# Reshaping a minibinder for an Mrr-domain endonuclease

The target is the Mrr domain-containing protein of a bacterial type IV restriction endonuclease, possibly just one domain of the full protein. Type IV enzymes are known for cutting DNA that carries modified bases. The binder is an 89-residue minibinder. All the structures here are models, and whether each edit helps or hurts binding is a computed prediction that no experiment has tested.

The site on the target is mixed. Helices contribute I29, E30, F33, L92, H95, A98 and H99. Strands supply S42 to D47, along with V59, Q61, L66 and F68. Loops add V48, E49, L52, T54, E55, P56 and G100. Greasy and aromatic patches therefore sit beside polar groups and several acids: E30, D47, E49 and E55.

Target sequence: MPNDSSVGTMEPMAEQELMSPIDIHAFGIEIVFKQLEKDGWSIQSADVEADLSTEPQIVGQKDGELGFFVVRTGVYPGRGRFDEGQEAFNTLVNHAAAHGASCYFASVGIANSNGTTEEEMSVPVKGVAFNIQFDGLIRMSLPEQTGTL

The starting binder meets this surface with two main elements. One is its third strand, residues 59 to 64, which runs on into a loop. There R62 pairs with the target's E49, Q63 reaches S45, and Y64 lies against F33. The other is its third helix, where A81, L82, F84 and F86 face the target's F68, Q44, P56, H95, H99 and S45. Between the two, loop residue N71 hydrogen-bonds to I43 and Q44.

Starting design: SGAWVDVAEDDGFYEHYDPEVQRFLRRFFAKLVERGNRVRARPLDPDAAVVEVTRPNGKRVRQYLPFSDDNLPGSEESFDALLFAFDGR

Co-folded model of the target and the binder:
Amino acid sequence: MPNDSSVGTMEPMAEQELMSPIDIHAFGIEIVFKQLEKDGWSIQSADVEADLSTEPQIVGQKDGELGFFVVRTGVYPGRGRFDEGQEAFNTLVNHAAAHGASCYFASVGIANSNGTTEEEMSVPVKGVAFNIQFDGLIRMSLPEQTGTL
Amino acid sequence: SGAWVDVAEDDGFYEHYDPEVQRFLRRFFAKLVERGNRVRARPLDPDAAVVEVTRPNGKRVRQYLPFSDDNLPGSEESFDALLFAFDGR
Repeated sequence: MPNDSSVGTMEPMAEQELMSPIDIHAFGIEIVFKQLEKDGWSIQSADVEADLSTEPQIVGQKDGELGFFVVRTGVYPGRGRFDEGQEAFNTLVNHAAAHGASCYFASVGIANSNGTTEEEMSVPVKGVAFNIQFDGLIRMSLPEQTGTL
Repeated sequence: SGAWVDVAEDDGFYEHYDPEVQRFLRRFFAKLVERGNRVRARPLDPDAAVVEVTRPNGKRVRQYLPFSDDNLPGSEESFDALLFAFDGR
């Protein structure tokens, strides 16, 4: 029998369950939700079982401002990106404006904090701790549009 | 722990809450149902629920809906924005 106190004994990795894209999206929403509360937003709604096609992910209020929050999350080395295209971007900003809301984008990055290498940091294992990258909100806006009535 | 309740079928759901919250929830859920959605809610103690909206096209949204005094919509604009967050209209 090998000596169990020896240096270099490695645990098998074979049975770890990974977060799905839906799990990752929901986690990023939770991160932004908590930060918004810390920053003084009163949350009106937030996605709980995130549907990747549902917008916005969070609605909140602060000091008379109504906010729509669009959340995207990426796993290290990536970050959340709004990849749905310009038409989807414009539609969402216009819907926010029609409801008297500002529209914000929140880009979240997560890294497996149990990873000791770049590769291990990129593996989103369910139930592990994550290092979080979130650099704040970005206002989503469009150039002024000319309409015909 | 909480069971899902179809808000169109269980009038007793609302009696759990203060009158102001009841008025909000009844109006809000009625509007979603009027727009063709199926609406279910699962209470979270004491001033919130998870609300599931199934749109006519089958797309499903589940959102945390807090309804303490600070969370209720303060205007028709915020009420309409909250409807949009659930059904996209």

## Trial 1: Y64R

Y64 is on the binder's third strand. Its ring rests against the target's F33, and its backbone hydrogen-bonds with the backbone of A46. The edit replaces the aromatic side chain with a long, positively charged one.

By the model, the variant is much less likely to bind, so the starting design remains the reference. No reliable placement emerges for R64, so its new contacts can't be read. A likely factor is the loss of the aromatic partner for F33, since arginine's charge is a poor substitute for a ring there.

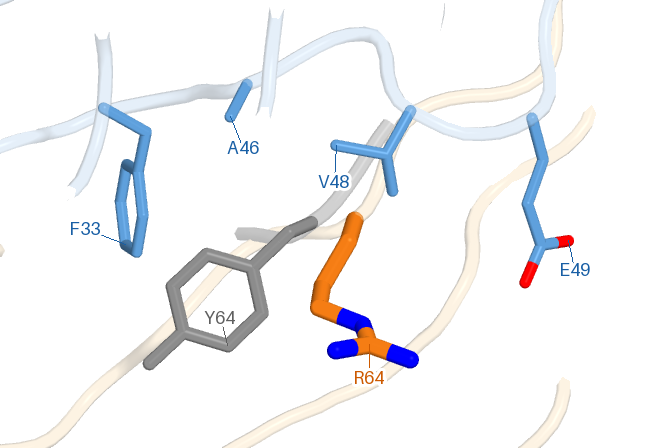
Close-up of Y64R, with the old side chain in gray, the new one in orange, and the target's F33, A46, V48 and E49 in blue. Each close-up shows one of several predicted models, with close polar atoms joined by dashes; the description keeps to bonds found in a majority of the models.

## Trial 2: Y64R + P66F

This trial puts the same arginine at 64 and adds a second edit two residues along, in the loop after the strand. In the reference, Y64 covers the target's F33, while P66 touches only Q44.

The pair is predicted to strengthen binding by a large margin, and it becomes the new reference. R64 now forms a salt bridge with the target's E30, hydrogen-bonds to the backbone of D47, and rests against V48, while keeping the strand's backbone bond with A46. F66 reaches F33, I43, Q44 and S45, and its backbone bonds with that of Q44. Elsewhere, L82 gains V59, and D70 gives up its backbone bond to S42. The likely reason is a division of labor: the new phenylalanine covers F33, leaving the arginine free to meet an acid. Y64R failed alone, but P66F was never tried alone, so the gain belongs to the pair.

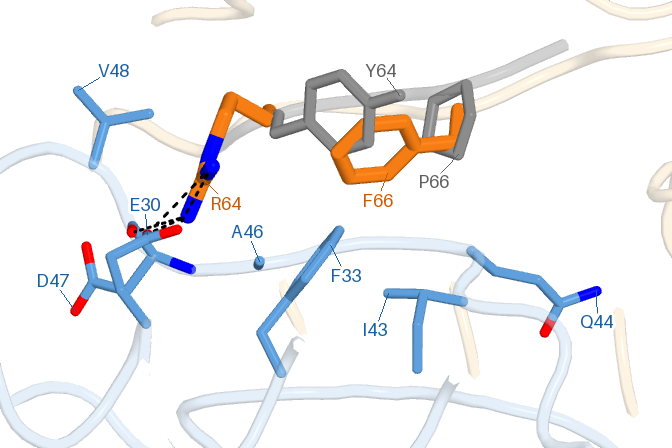
Close-up of Y64R and P66F with the target's E30, F33, I43, Q44, A46, D47 and V48.

## Trial 3: F67P

F67 is next to the new phenylalanine in the same loop, but it has no steady contact with the target. The edit swaps a large aromatic for a compact, rigid proline.

This edit is predicted to boost binding, and it is carried forward. P67 has no steady contact with the target either. The one visible change is nearby, where N71 gains a hydrogen bond to the target's Q61. Proline may steady the loop, but the contacts alone don't establish that.

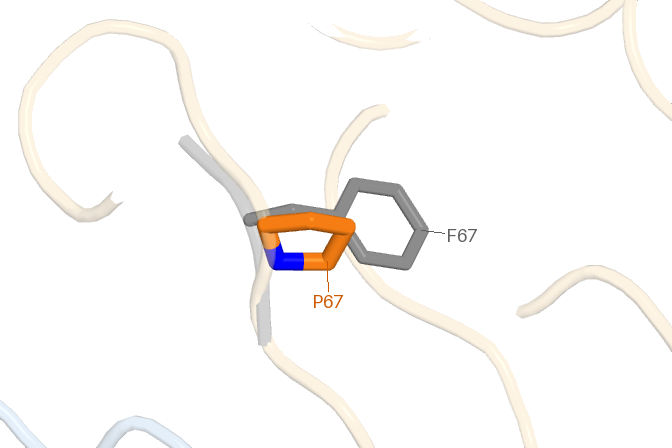
Close-up of F67P, where no target residue is close enough to be drawn.

## Trial 4: A85G

A85 is on the binder's third helix, where its small methyl group sits against the target's P56. Glycine removes that methyl.

The variant is less likely to bind, by the model, and the reference stays as it was. G85 comes only marginally near the target's E55, and the neighboring F86 loses its contact with S45. Glycine has no side chain to offer P56 and also makes a helix more flexible, so either effect could plausibly contribute.

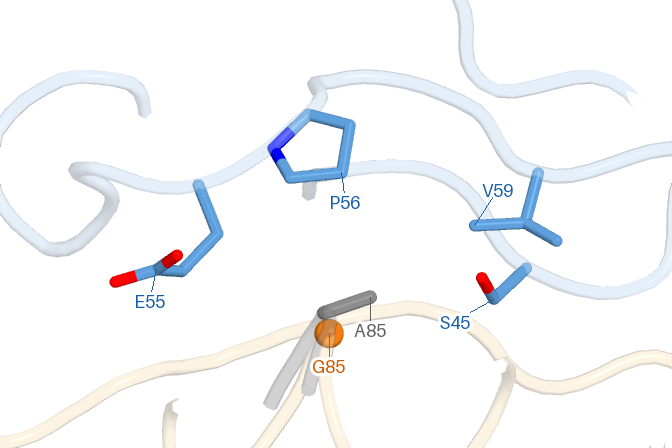
Close-up of A85G with the target's S45, E55, P56 and V59.

## Trial 5: N37S

N37 is in a binder loop away from the interface, with no steady contact to the target. Serine is a smaller polar residue.

Predicted binding is essentially unchanged, and the edit is not kept. S37 makes no steady contact either, which fits a position that plays no direct part in the interface.

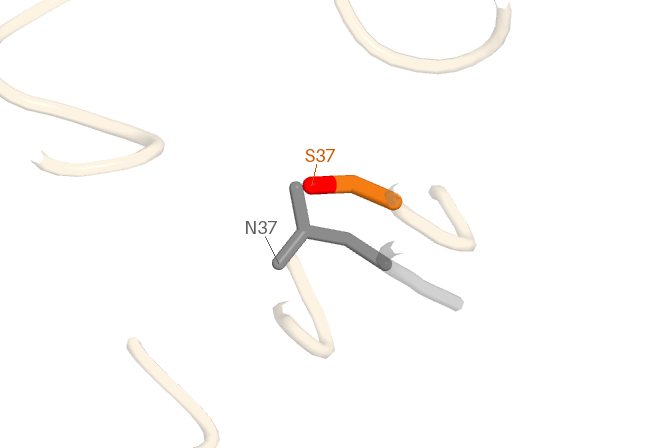
Close-up of N37S, where no target residue is close enough to be drawn.

## Trial 6: R62E + R89M

R62, on the third strand, forms a salt bridge with the target's E49 and a backbone bond with V48. R89 is the binder's last residue and has no steady contact. The first edit reverses a charge at the interface, and the second removes one at the chain's end.

The model sees almost no difference in binding, and the reference is retained. E62 keeps the backbone bond with V48, adds one with E49, and rests against V48, but its negative charge now sits close to that of E49. Q63 also loses its hydrogen bond to S45 and its contact with A46. Those losses would suggest a weaker binder, so the contacts don't explain the neutral result, and with two edits made together one could be masking the other.

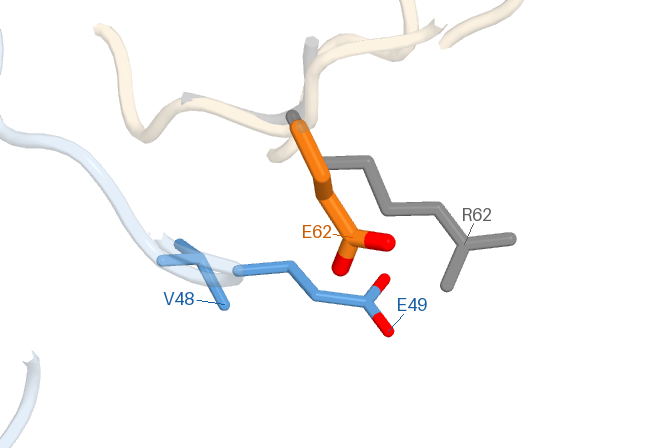
Close-up of R62E with the target's V48 and E49.

## Trial 7: R64K + L65Y

R64 holds the target's E30 through a salt bridge and also engages A46, D47 and V48. Its neighbor L65 only grazes Q44 and S45. The edits keep a positive charge at 64 and put a bulky aromatic at 65.

Together they are predicted to weaken binding severely, so neither is adopted. The model can't place either new side chain dependably. Lysine keeps the charge, so charge alone evidently doesn't secure this stretch, but the trial can't say whether the lysine or the larger tyrosine does the damage.

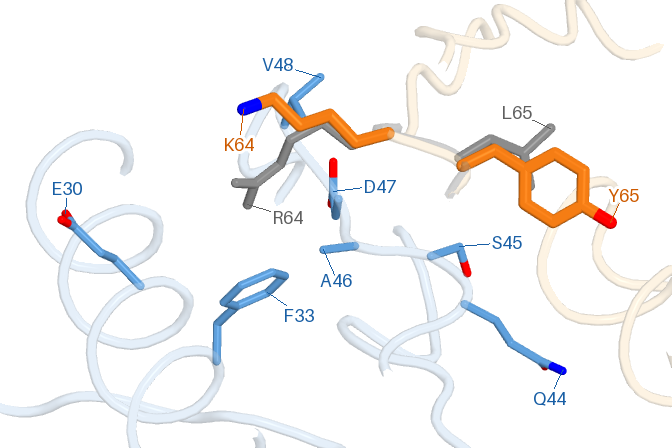
Close-up of R64K and L65Y with the target's E30, F33, Q44, S45, A46, D47 and V48.

## Trial 8: Q63K + G74K

Q63, on the third strand, hydrogen-bonds to the target's S45 and lies against A46 and D47. G74 is in a loop with no steady contact. Both edits introduce lysine.

The double edit is more likely to bind, by the model, and becomes the reference. K63 forms a salt bridge with the target's D47, and its side chain hydrogen-bonds to the backbone of T54 and P56. K74 still touches nothing steadily. Pairing a positive side chain with an acid is the likely benefit, although G74K was not tested separately.

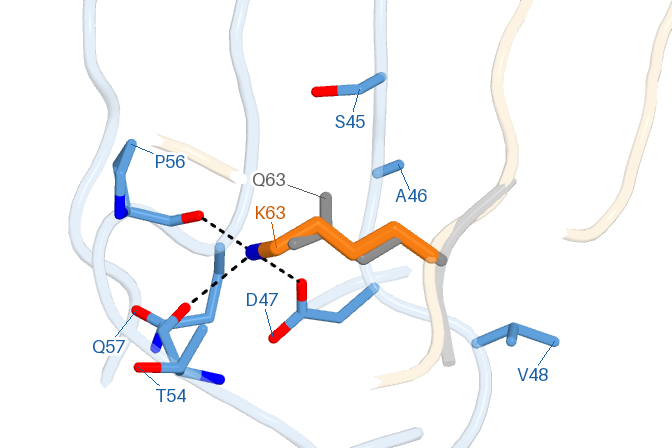
Close-up of Q63K with the target's S45, A46, D47, V48, T54, P56 and Q57.

## Trial 9: F66L + N71Y

F66 covers the target's F33, I43, Q44 and S45. N71 uses its side chain to hydrogen-bond to the backbone of I43 and to Q61, while its own backbone bonds to Q44. The edits trade an aromatic for a smaller aliphatic residue, and a compact amide for a large ring.

Predicted binding drops sharply, and the reference stands. L66 keeps most of its neighbors but loses S45. Y71 now sits against S42 and retains only the backbone bond to Q44. The loss of asparagine's side-chain bonds probably matters, but the share due to each edit is unknown.

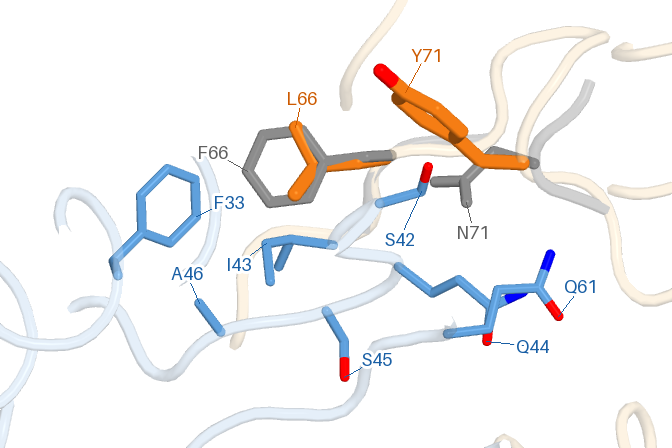
Close-up of F66L and N71Y with the target's F33, S42, I43, Q44, S45, A46 and Q61.

## Trial 10: V50P + F86L

V50, on the binder's second strand, only skims the target's V48. F86, near the end of the third helix, lies against S45. The edits put a proline in a strand and replace an aromatic with leucine.

By the model, this combination is far less likely to bind, and it is dropped. Neither new residue gets a trustworthy position. Proline has no backbone NH to give to a strand's hydrogen bonding, so V50P is a reasonable suspect, but F86L can't be cleared.

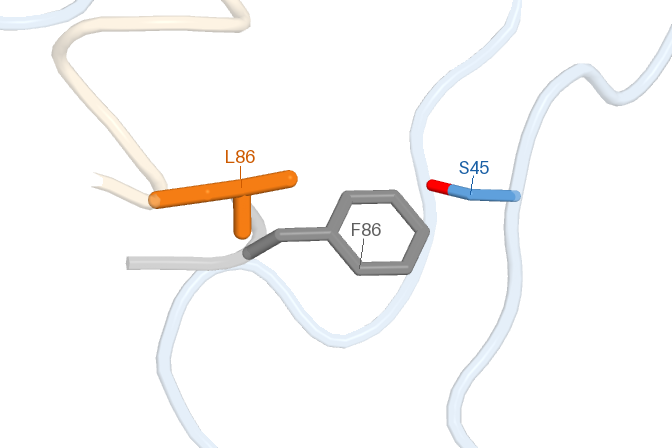
Close-up of F86L laid onto the earlier design's pose, with the target's S45.

## Trial 11: K63Y + N71G

K63 pairs with the target's D47 and bonds to the backbone of T54 and P56. N71 bonds to I43, Q44 and Q61. One edit removes a charge, and the other removes a side chain altogether.

The pair is predicted to diminish binding greatly, and the reference holds. The model offers no dependable position for either residue. Tyrosine can't form lysine's salt bridge, and glycine can't make asparagine's side-chain bonds, so both edits may contribute.

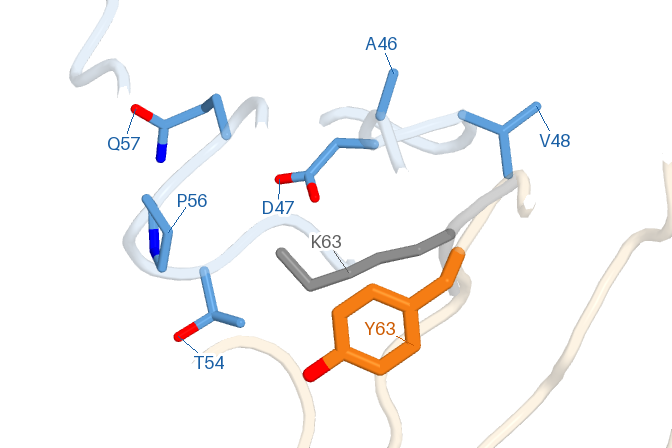
Close-up of K63Y laid onto the earlier design's pose, with the target's A46, D47, V48, T54, P56 and Q57.

## Trial 12: L82R

L82 is on the helix's target-facing side, against the target's V59. The edit puts a long, charged side chain there.

Binding is predicted to weaken heavily, and L82 stays. R82 does gain contacts: a hydrogen bond to Q44, and packing against V59, L66 and F68. F86 also picks up E55 and L92. In exchange, N71 loses its bond to Q61, E77 its contact with H99, and F84 its contact with F68. The likely cost is a charge set among greasy residues with no acid to pair with it.

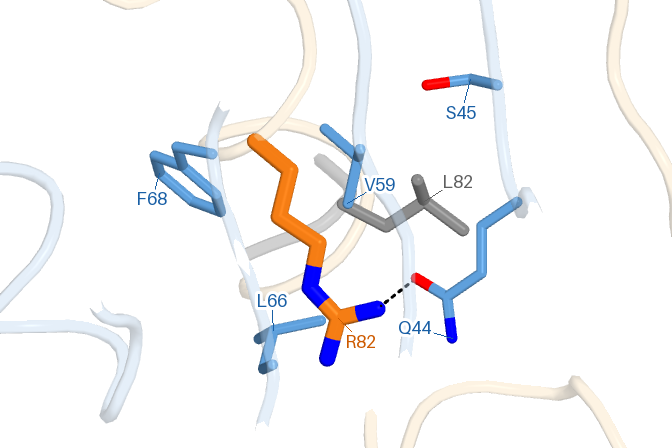
Close-up of L82R with the target's Q44, S45, V59, L66 and F68.

## Trial 13: R64T + A81N

R64 makes the salt bridge to the target's E30, along with its contacts to A46, D47 and V48. A81, on the third helix, fits against F68 and H99. The edits shorten and neutralize the first residue and make the second larger and polar.

The variant is much less likely to bind, by the model, and is set aside. T64 keeps only the backbone bond with A46. N81 still touches F68 and H99 and adds a hydrogen bond to the backbone of H99. R55 gains a salt bridge with E55 and S78 a contact with L66, while V61 loses T54. The missing charge opposite E30 is a likely cause, though A81N may share the blame.

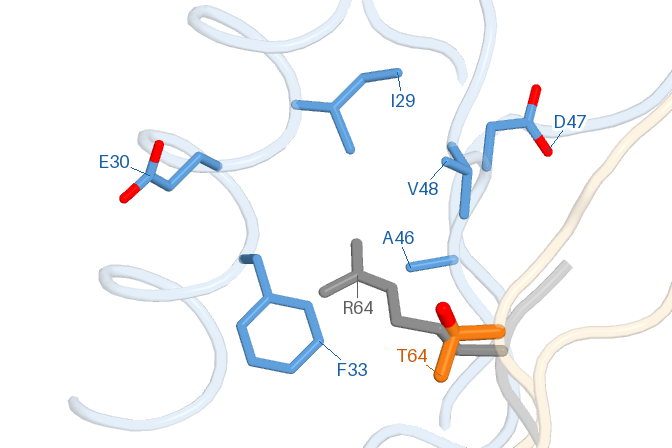
Close-up of R64T with the target's I29, E30, F33, A46, D47 and V48.

## Trial 14: N71D + F86M

N71 bonds to the target's I43, Q44 and Q61, and F86 lies against S45. Aspartate is close to asparagine in size but negatively charged, while methionine is greasy but not aromatic.

A large loss of binding is predicted, and the reference is unchanged. D71 bonds to S42 and keeps its backbone bond to Q44, but its links to I43 and Q61 are gone. M86 is left at the edge of S45. Swapping the amide for a charged acid probably disrupts the bonding around 71, with F86M as a possible second cause.

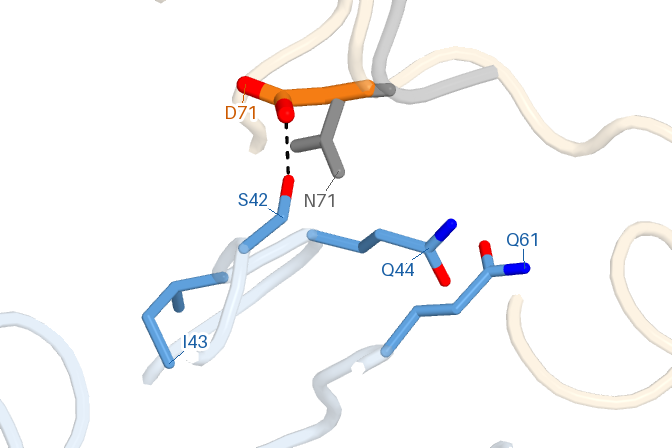
Close-up of N71D with the target's S42, I43, Q44 and Q61.

## Trial 15: R55A + E77P

R55, on the second strand, only brushes the target's T54. E77, on the third helix, lies against H99 and G100, and its side chain hydrogen-bonds to the backbone of G100. The edits trim the first to a methyl and put proline in place of the second.

Together they are predicted to weaken binding, and they are not kept. A55 has no steady contact, and P77 stays only faintly near H99, though L82 gains Q44. Proline can't make glutamate's side-chain hydrogen bond, which likely accounts for part of the loss, with R55A's share unresolved.

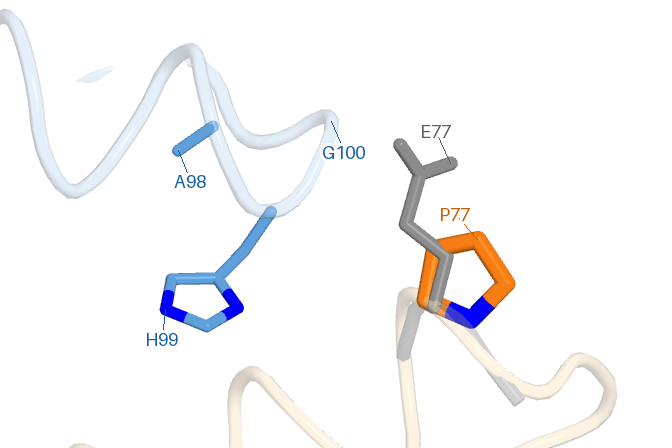
Close-up of E77P with the target's A98, H99 and G100.

## Trial 16: L72E

L72 is a loop residue at the fringe of the target's Q44 and Q61. The edit replaces a greasy side chain with an acidic one.

The model rates binding as about equal, and the reference is kept. The backbone of E72 bonds to Q61. N71 trades its side-chain bond to Q61 for a backbone one and adds contact with I43, while R62 reaches V48. These small exchanges may offset one another.

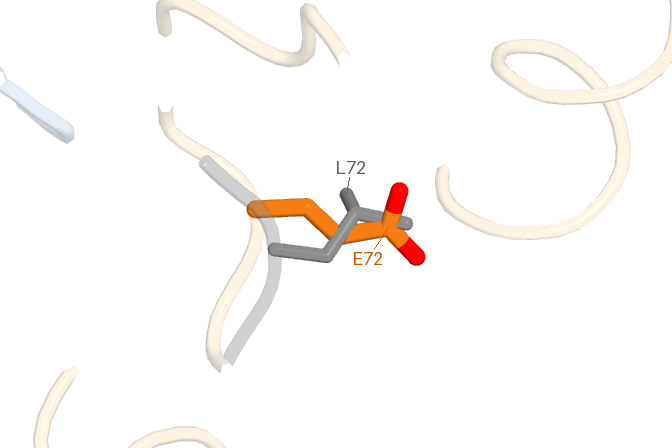
Close-up of L72E, where no target residue is close enough to be drawn.

## The final design

The best design is the one from trial 8, carrying Y64R, P66F, F67P, Q63K and G74K. It is predicted to bind far better than the starting binder, and the model places its interface with confidence.

Final design: SGAWVDVAEDDGFYEHYDPEVQRFLRRFFAKLVERGNRVRARPLDPDAAVVEVTRPNGKRVRKRLFPSDDNLPKSEESFDALLFAFDGR

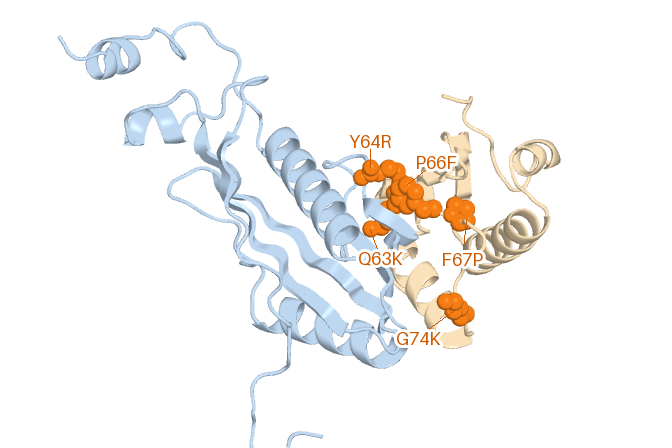
The whole final complex, with the target in pale blue, the binder in pale orange, and the side chains that differ from the start shown as orange spheres.

## What this target wants from a binder

The predictions favor a strand that answers the target's acids. Position 63 appears to suit lysine, which meets D47, and position 64 suits arginine, which meets E30. That arginine depends on context: it paid off only together with phenylalanine at 66, which covers F33. Lysine and threonine at 64 both came with large predicted losses, each alongside another edit. Position 62 looks more forgiving, since reversing its charge cost nothing overall, though R89M was changed at the same time.

In the loop, position 66 favors a large aromatic, and position 71 favors asparagine. Tyrosine, glycine and aspartate at 71 all appeared in much weaker predictions, always with a partner edit. Proline at 67 helped without touching the target.

On the helix, position 82 wants a greasy side chain, and arginine there is the clearest single edit to avoid. Position 85 favors alanine over glycine. Keeping alanine at 81, glutamate at 77 and phenylalanine at 86 is the safer choice, although their replacements were tested only in pairs. F84, set against P56, F68, H95 and H99, was never varied, so its importance is inferred from its contacts alone.